User: The target is 2-amino-4-hydroxy-6-hydroxymethyldihydropteridine pyrophosphokinase from Alphaproteobacteria.

Target sequence: MNRDDGHAPAFDAIVALGSNIGDKVGNIERALSLIAKSGDVQLVKRSRNYRTPPWGKTDQDWFVNACVSVTTELSPHGLLRRCLEVETQMGRERSEKWGPRVIDLDVLVYRGVEMSDKELVLPHPHITQRAFVLAPLADVAADMELNGRTIEEWLHDIDAEGVTPLA

Starting nanobody binder: QVQLVESGGGLVQAGGSLRLSCAASGFSVEVWRMEWYRQAPGKEREGVALIEPFGHGTRYADSVKGRFTISRDNAKNTVYLQMNSLKPEDTAVYYCNVDRGGPLRGGDNYWGQGTQVTVSA

This is the structural model for those sequences.
Amino acid sequence: MNRDDGHAPAFDAIVALGSNIGDKVGNIERALSLIAKSGDVQLVKRSRNYRTPPWGKTDQDWFVNACVSVTTELSPHGLLRRCLEVETQMGRERSEKWGPRVIDLDVLVYRGVEMSDKELVLPHPHITQRAFVLAPLADVAADMELNGRTIEEWLHDIDAEGVTPLA
Amino acid sequence: QVQLVESGGGLVQAGGSLRLSCAASGFSVEVWRMEWYRQAPGKEREGVALIEPFGHGTRYADSVKGRFTISRDNAKNTVYLQMNSLKPEDTAVYYCNVDRGGPLRGGDNYWGQGTQVTVSA
Repeated sequence: MNRDDGHAPAFDAIVALGSNIGDKVGNIERALSLIAKSGDVQLVKRSRNYRTPPWGKTDQDWFVNACVSVTTELSPHGLLRRCLEVETQMGRERSEKWGPRVIDLDVLVYRGVEMSDKELVLPHPHITQRAFVLAPLADVAADMELNGRTIEEWLHDIDAEGVTPLA
Repeated sequence: QVQLVESGGGLVQAGGSLRLSCAASGFSVEVWRMEWYRQAPGKEREGVALIEPFGHGTRYADSVKGRFTISRDNAKNTVYLQMNSLKPEDTAVYYCNVDRGGPLRGGDNYWGQGTQVTVSA
């Protein structure tokens, strides 16, 4: 017997992922494996991968973006540190010293938490302005409300030109 | 508000040493990769040293390897560049940098104003 609605998967947080160099889809998959490796973060639901346009730079390659919902024993700052450790580990696997990061991870939301300190702002302040965040986020939490509207509603009203799911 | 302030530059004889500091505010130096760059007159800015978050290591440009050491003091929220065996070709403005960009790309790349290092023959 469920103590809540029993039909939605429980999650503690949602993490956004992005990559625009190398094997971009492979980078997303590697990051998901690493974030869950220690057993104190469990992946609940993954979004599709999305091809998304670069912004502001003509020589930048296109991005792959995704989101994942998780359960975790880590605090909000603990989860942030796990994300940064994954970025660091994957950066050490490449040969170039001063290149762009292979993978970027951001904590978007942590259930029941609103906070703003010098390291972490939750919910992330830019979620509702960016189609490359909203599209994958709708795959994992379409009915979640931010600022009085669901993620699906935010996505419907934004210009998502160029943000397309990958096969 | 993120701010980086470099200090510790100056004039030094070849073979001498200097220690540069980069005092950070608005974020924790422990959790982000911190980098030192330099720019000599008429040249492009080049990477010198970097330190990975959480004590995961350091990397150096070949031209400074064995002579320069990057470190951090988390309690002071400060990154250091110890420069030994200085050469005239190390003469440059030295900059500290943090790039906190992510998939939510908000222009989170910050530079200090720089500190001048001059190495006399």

Every structure and binding outcome here comes from computation rather than experiment.

The first variant is G26N, numbering sequentially along each chain. Gly26, in the binder's CDR1, only grazes target Lys118. In the model, does this tighten or loosen the complex?

Model: Neither; the modelled complex is about as tight as before. Asn26 finds no lasting partner on the target, which probably explains why its amide adds little. The starting design remains the reference.

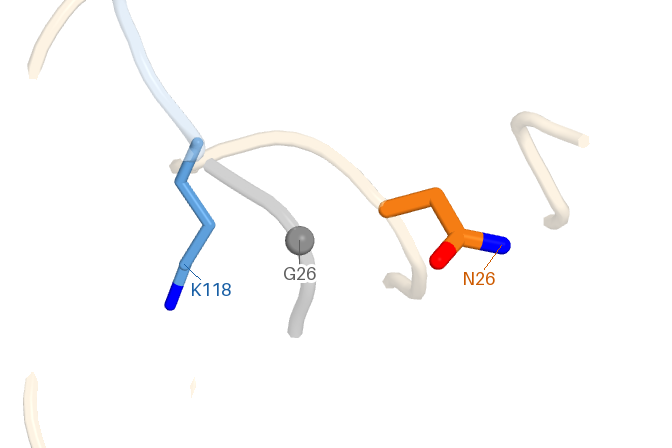
G26N near target Lys118, with the old side chain in gray, the new one in orange and the target in blue. In every panel, a dashed line is a polar contact in that particular model; only those that persist from model to model count as bonds in the text.

User: Also in CDR1, Ser28 hydrogen-bonds to target Glu119 and rests against it. Does S28T do anything to binding at all?

Model: Yes, it strengthens predicted binding. Thr28 keeps the hydrogen bond, and binder Arg100 gains one to the backbone of target Lys118. Threonine retains the hydroxyl, and its branched side chain may steady the loop. This variant becomes the reference.

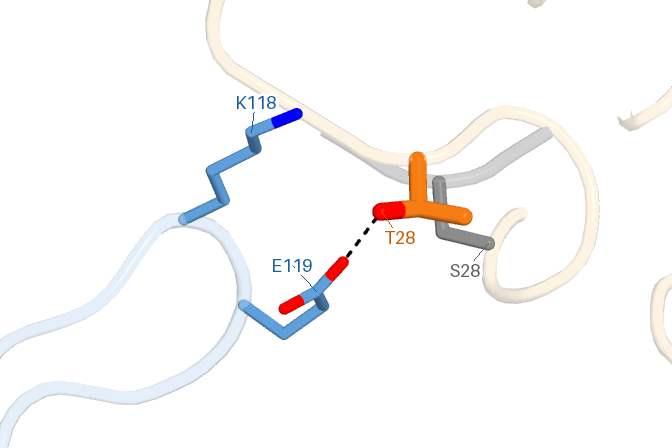
S28T with target Lys118 and Glu119.

User: Comment on whether T28R, replacing that threonine and its hydrogen bond to target Glu119, favours or disfavours binding.

Model: It is predicted to do neither. Arg28 lies against Glu119 and forms a salt bridge with it, apparently an even trade for the hydrogen bond. The reference keeps Thr28.

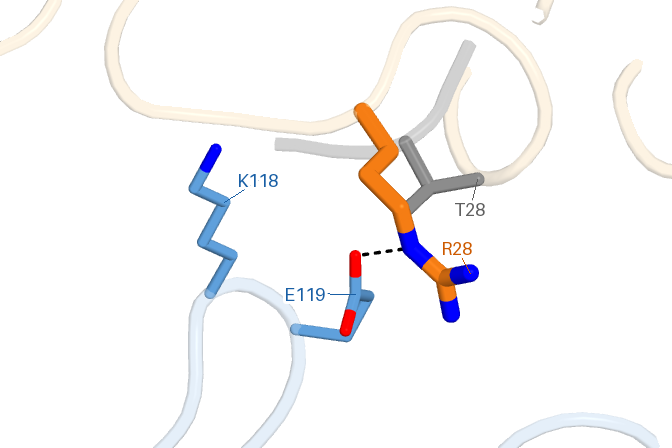
T28R with target Lys118 and Glu119.

User: Arg100, in the binder's CDR3, hydrogen-bonds to the backbone of target Lys118. What happens to binding with R100E?

Model: Predicted binding decreases, so Arg100 stays. The model cannot place this variant reliably, leaving its contacts unknown. A plausible cause is that a glutamate side chain cannot donate a hydrogen bond to a backbone carbonyl as arginine can.

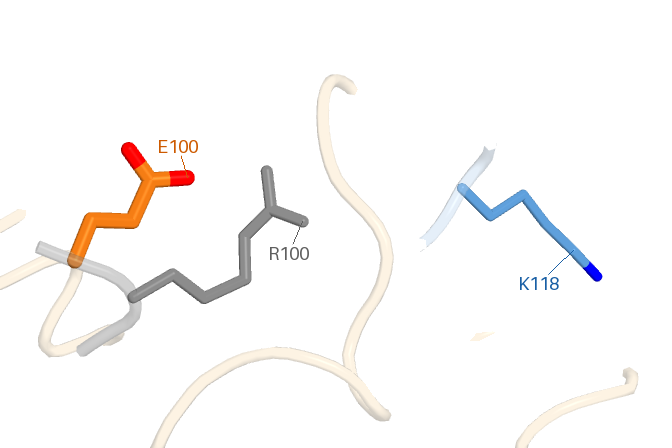
R100E with target Lys118.

User: Phe54 in CDR2 sits against target Arg81 and Leu84. Is binding lower or higher after F54Y?

Model: Higher, in the prediction, and the reference takes on Tyr54. The ring still leans on Arg81, though it no longer packs against Leu84. A more polar aromatic may suit the charged surface of this helix, but the contacts do not clearly explain the gain.

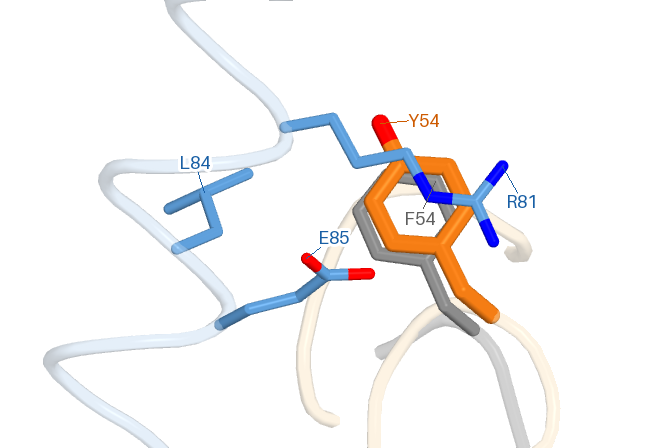
F54Y with target Arg81, Leu84 and Glu85.

User: The next variant pairs F27Y with D99E. Phe27 in CDR1 brushes target Lys118 and Glu119, while Asp99 in CDR3 holds target Arg101 through a salt bridge and a backbone hydrogen bond. Does the pair tighten or loosen the complex?

Model: It loosens the modelled complex greatly, and neither substitution is kept. No trustworthy arrangement of the two proteins emerges. The longer glutamate might spoil the geometry at Arg101, or the added hydroxyl might disturb CDR1, but their effects cannot be separated.

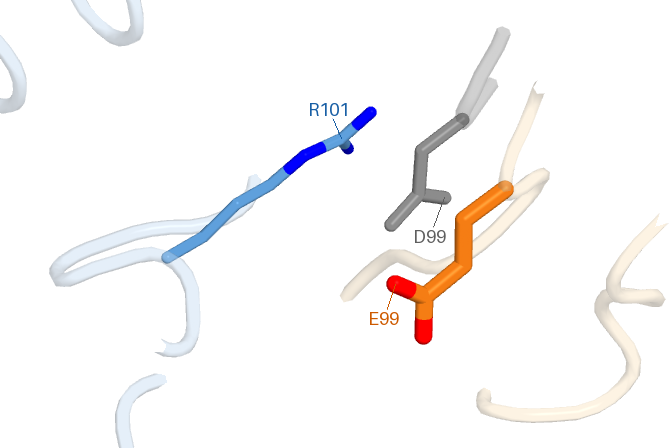
D99E, one of the paired substitutions, with target Arg101.

User: Framework residue Ala49 makes only glancing contact with target Trp98. Does A49I do anything to binding?

Model: Yes, it strengthens predicted binding greatly and joins the reference. Ile49 itself still hardly reaches Trp98. Elsewhere, hydrogen bonds appear from binder Trp32 to target Glu119, from binder Arg33 to the backbone of target Gly99, and from the backbone of binder Thr58 to target Arg92. Target Lys97 loses its bond to the backbone of binder Tyr60, but also escapes the like charge of binder Lys65. The larger side chain probably acts indirectly, adjusting how the nanobody presents its binding face.

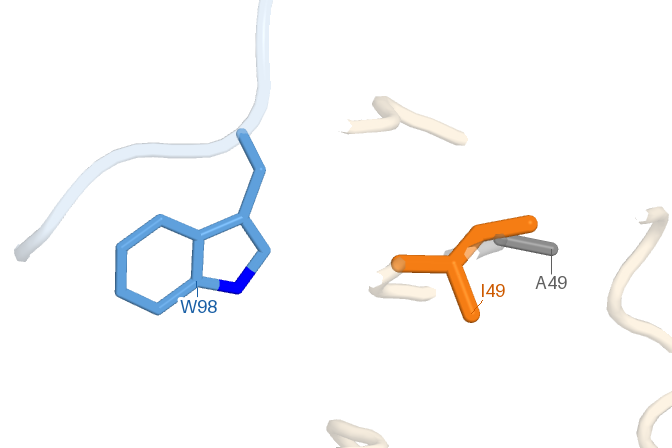
A49I with target Trp98.

User: Gly101 in CDR3 lightly touches target Arg101 and Asp106. Does G101K favour or disfavour binding?

Model: It strongly disfavours binding in the model, and the reference is unchanged. Lys101 only skims target Gln60 and Arg101, and binder Thr58 loses its bond to target Arg92. In this pose, the lysine seems to bring positive charge near an arginine without finding an acidic partner.

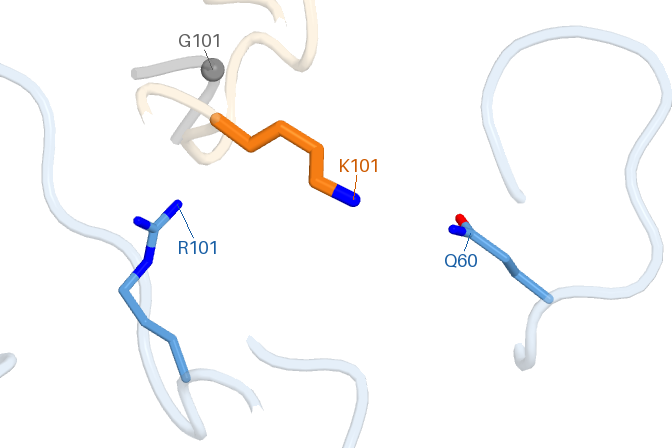
G101K with target Gln60 and Arg101.

User: Gly107, further along CDR3, has no consistent contact with the target. Suppose G107Y goes in: what happens to binding?

Model: Predicted binding stays put, so the reference does too. Tyr107 settles against target His126 and binder Arg33 against target Arg101, while binder Thr58 and Arg59 lose contacts with target Arg92. The gains and losses may simply cancel.

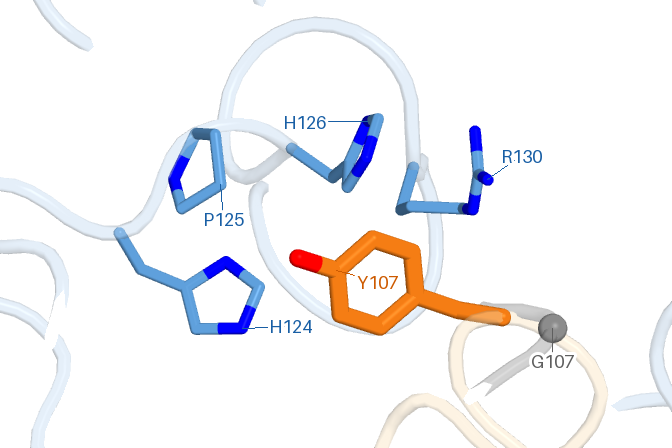
G107Y with target His124, Pro125, His126 and Arg130.

User: Pro103 in CDR3 nestles against target Ala16, Leu17, Asp104, Leu105 and Asp106. Is binding lower or higher after P103K?

Model: Much lower, by prediction, so Pro103 stays. Lys103 gives up that packing and lies against target Arg101, a like charge. Binder Thr28 and Trp32 also each lose a hydrogen bond to target Glu119. Repulsion may contribute, along with the loss of a compact ring that constrains the loop.

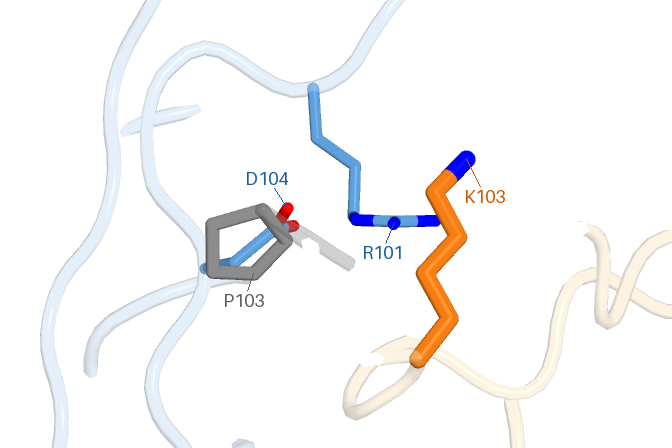
P103K with target Arg101 and Asp104, the old binder laid onto the new pose.

User: P103R replaces the same proline, with its packing on target Ala16, Leu17 and the Asp104 to Asp106 strand. Does it tighten or loosen the complex?

Model: It loosens the modelled complex greatly and is set aside. Arg103 does find partners: it hydrogen-bonds to target Thr52, Asn65 and the backbone of Pro53, and lies against target Phe63 and Phe132. However, binder Trp32, Arg33 and Glu52 lose contacts elsewhere. Since lysine and arginine both cost so much despite different surroundings, proline's shape and rigidity probably matter.

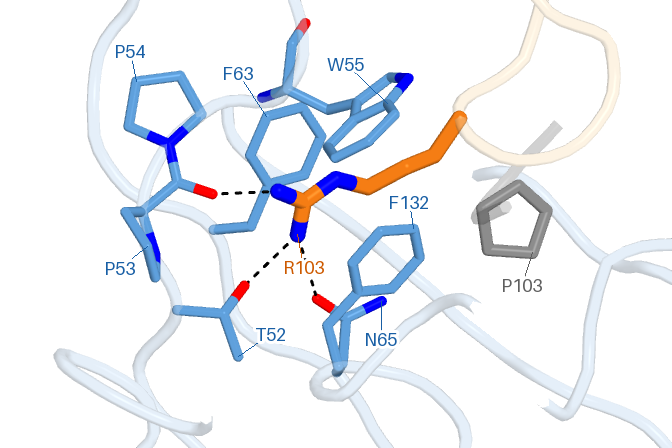
P103R with target Thr52, Pro53, Asn65, Phe63 and Phe132.

User: Binder Asp99 has its salt bridge and backbone hydrogen bond with target Arg101. Does D99T affect binding at all?

Model: Yes, it weakens predicted binding, so Asp99 is retained. Thr99 makes only faint contact with Arg101. Binder Gly102 and Leu104 gain backbone hydrogen bonds to target Asp106 and Asp104 respectively, but that leucine leaves target Leu108 and His124. The missing salt bridge is the likeliest cause, as threonine carries no charge.

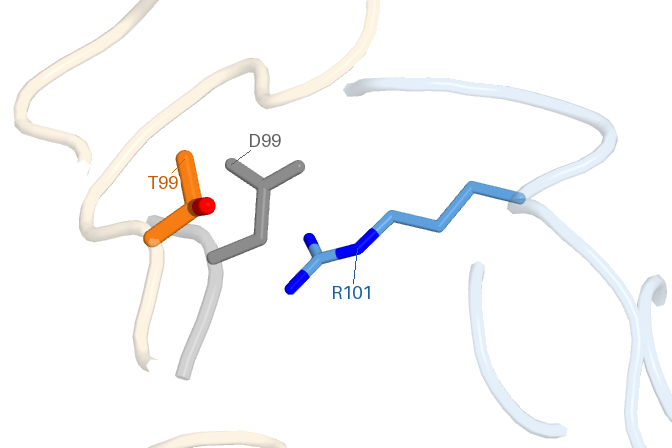
D99T with target Arg101.

User: Gly102 in CDR3 grazes target Arg101, Asp104 and Asp106. Comment on whether G102F favours or disfavours binding.

Model: It is predicted to disfavour binding strongly, and Gly102 stays. Phe102 merely brushes Asp104, while binder Thr28 loses its hydrogen bonds to target Glu119 and binder Trp32 leaves target Leu80. The loop may need glycine's small size or backbone freedom here, with a bulky ring shifting the whole binder.

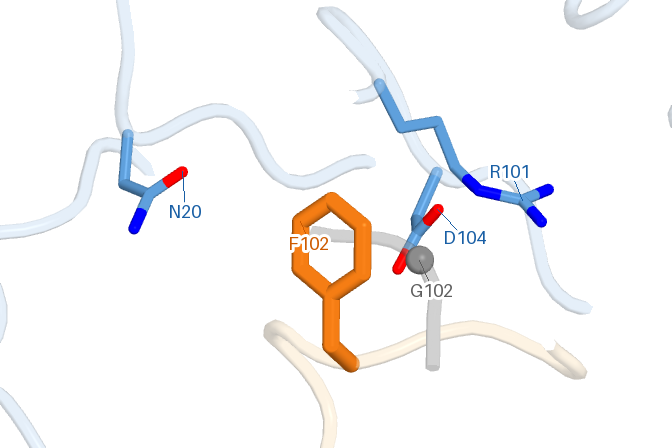
G102F with target Asn20, Arg101 and Asp104, the old binder laid onto the new pose.

User: Suppose G101K and G107Y go in together. In the reference, binder Gly101 lightly touches target Arg101 and Asp106, and binder Gly107 has no steady partner. What happens to binding?

Model: Predicted binding increases, and the double variant becomes the reference. Lys101 now forms salt bridges with target Glu87 and Asp106 and hydrogen-bonds to the backbone of target Leu105. Tyr107 hydrogen-bonds to Glu87 and lies against both it and target Arg101. Binder Arg59, Tyr60 and Ala61 gain contacts along target Glu96 to Trp98, though binder Trp32, Arg33 and Glu52 lose some.

Alone, the lysine is very harmful in the model and the tyrosine neutral, so the gain belongs to the pair. Together they seem to support a different CDR3 arrangement, in which the lysine reaches acidic partners.

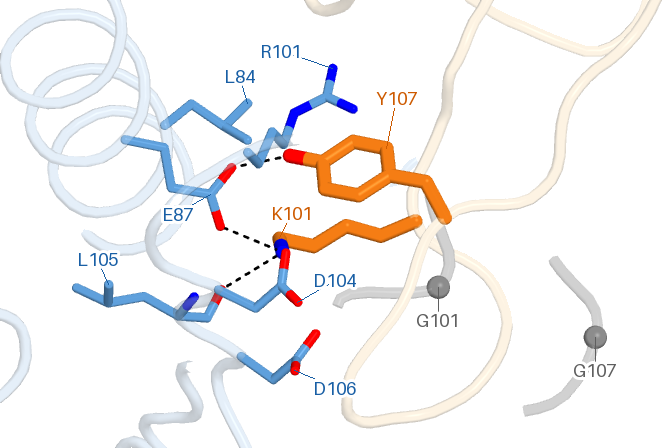
G101K and G107Y with target Glu87, Arg101, Leu105 and Asp106.

User: Leu50 in CDR2 rests on target Trp98, and binder Arg100 bonds to the backbone of target Lys118. Is binding lower or higher after L50F with R100L?

Model: Far lower in the prediction, so neither is carried forward. Phe50 contacts target Lys97 and Trp98, but Leu100 has no stable hold on the target. Binder Arg59 loses its bonds to the backbone of target Glu96 and Lys97, and binder Lys101 its packing on target Asp106. Losing Arg100 is a plausible cause given R100E, though the larger ring at position 50 may share the blame.

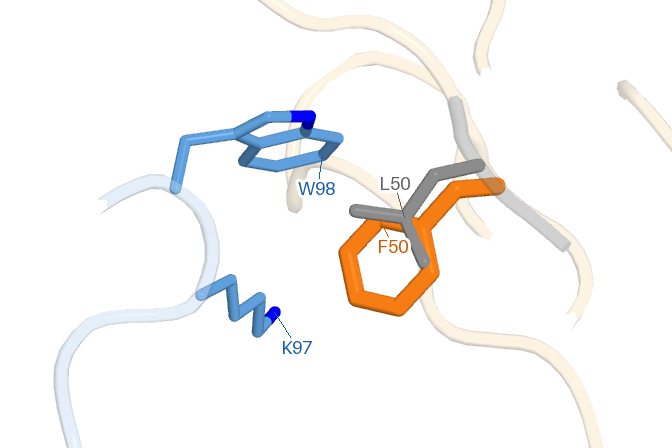
L50F, one of the paired substitutions, with target Lys97 and Trp98.

User: Binder Tyr54 leans on target Arg81. Does Y54K tighten or loosen the complex?

Model: It loosens the modelled complex greatly, and Tyr54 stays. Lys54 keeps no steady contact, and binder Trp32, His56 and Arg59 lose interactions with target Glu119, Glu85 and Glu96 respectively. Phenylalanine and tyrosine both offer the arginine an aromatic surface, whereas lysine is probably repelled by it.

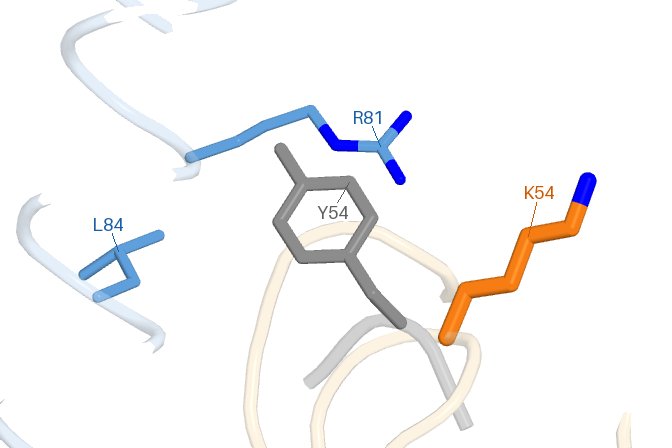
Y54K with target Arg81 and Leu84.

User: Binder Tyr107 hydrogen-bonds to target Glu87 and lies against it and target Arg101. Does Y107E do anything to binding?

Model: Yes, it weakens predicted binding, so Tyr107 is kept. Glu107 instead rests on target His126 and forms a salt bridge with target Arg130. Binder Trp32, Arg33 and Glu52 regain earlier contacts, while those gained along target Glu96 to Trp98 disappear. Glutamate is a poor partner for acidic Glu87, and it seems to undo part of the arrangement that tyrosine supports.

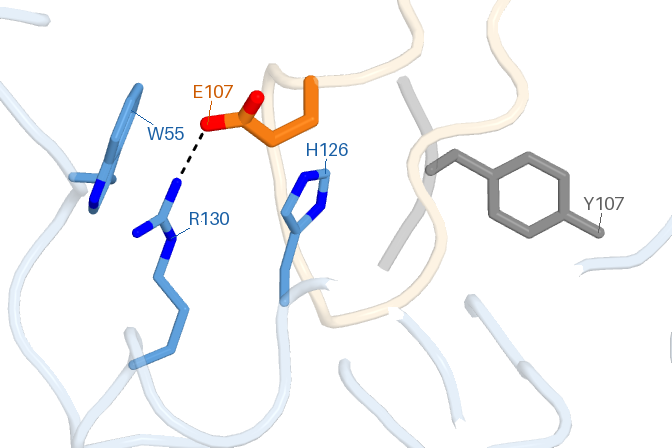
Y107E with target Trp55, His126 and Arg130, the old binder laid onto the new pose.

User: Which design comes out best overall?

Model: The one carrying S28T, A49I, F54Y, G101K and G107Y. It is predicted to bind far better than the start, with a confidently modelled interface.

Final sequence: QVQLVESGGGLVQAGGSLRLSCAASGFTVEVWRMEWYRQAPGKEREGVILIEPYGHGTRYADSVKGRFTISRDNAKNTVYLQMNSLKPEDTAVYYCNVDRKGPLRGYDNYWGQGTQVTVSA

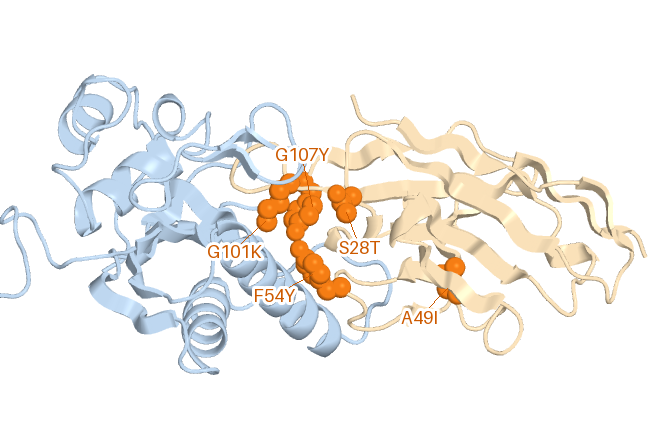
The whole final complex, target in pale blue and binder in pale orange, with side chains that differ from the start as orange spheres.

User: What does this target want from a binder?

Model: The predictions favour a CDR3 with well-placed charges: Asp99 for target Arg101, Arg100 for the backbone of target Lys118, and Lys101, accompanied by Tyr107, for target Glu87 and Asp106. They also favour small Gly102 and rigid Pro103, which ends up against target Trp55. In the final model, binder Leu104 fills a largely hydrophobic patch including target Leu108, Ile127, Phe132 and Val133, and binder Arg105 bonds to target Thr52 and Asn65, though no variant tests either position.

Outside CDR3, they favour threonine or arginine at binder position 28 for target Glu119, an aromatic ring at 54, preferably tyrosine, for target Arg81, and isoleucine at 49 as apparently indirect support. Binder Tyr37, Leu50 and Ala61 pack around target Trp98, and binder Asp62 pairs with target Lys97.

They disfavour bulk at binder position 102, long basic side chains at 103, lysine at 54, glutamate at 100 or 107, removing the charge at 99, and Lys101 without its accompanying tyrosine.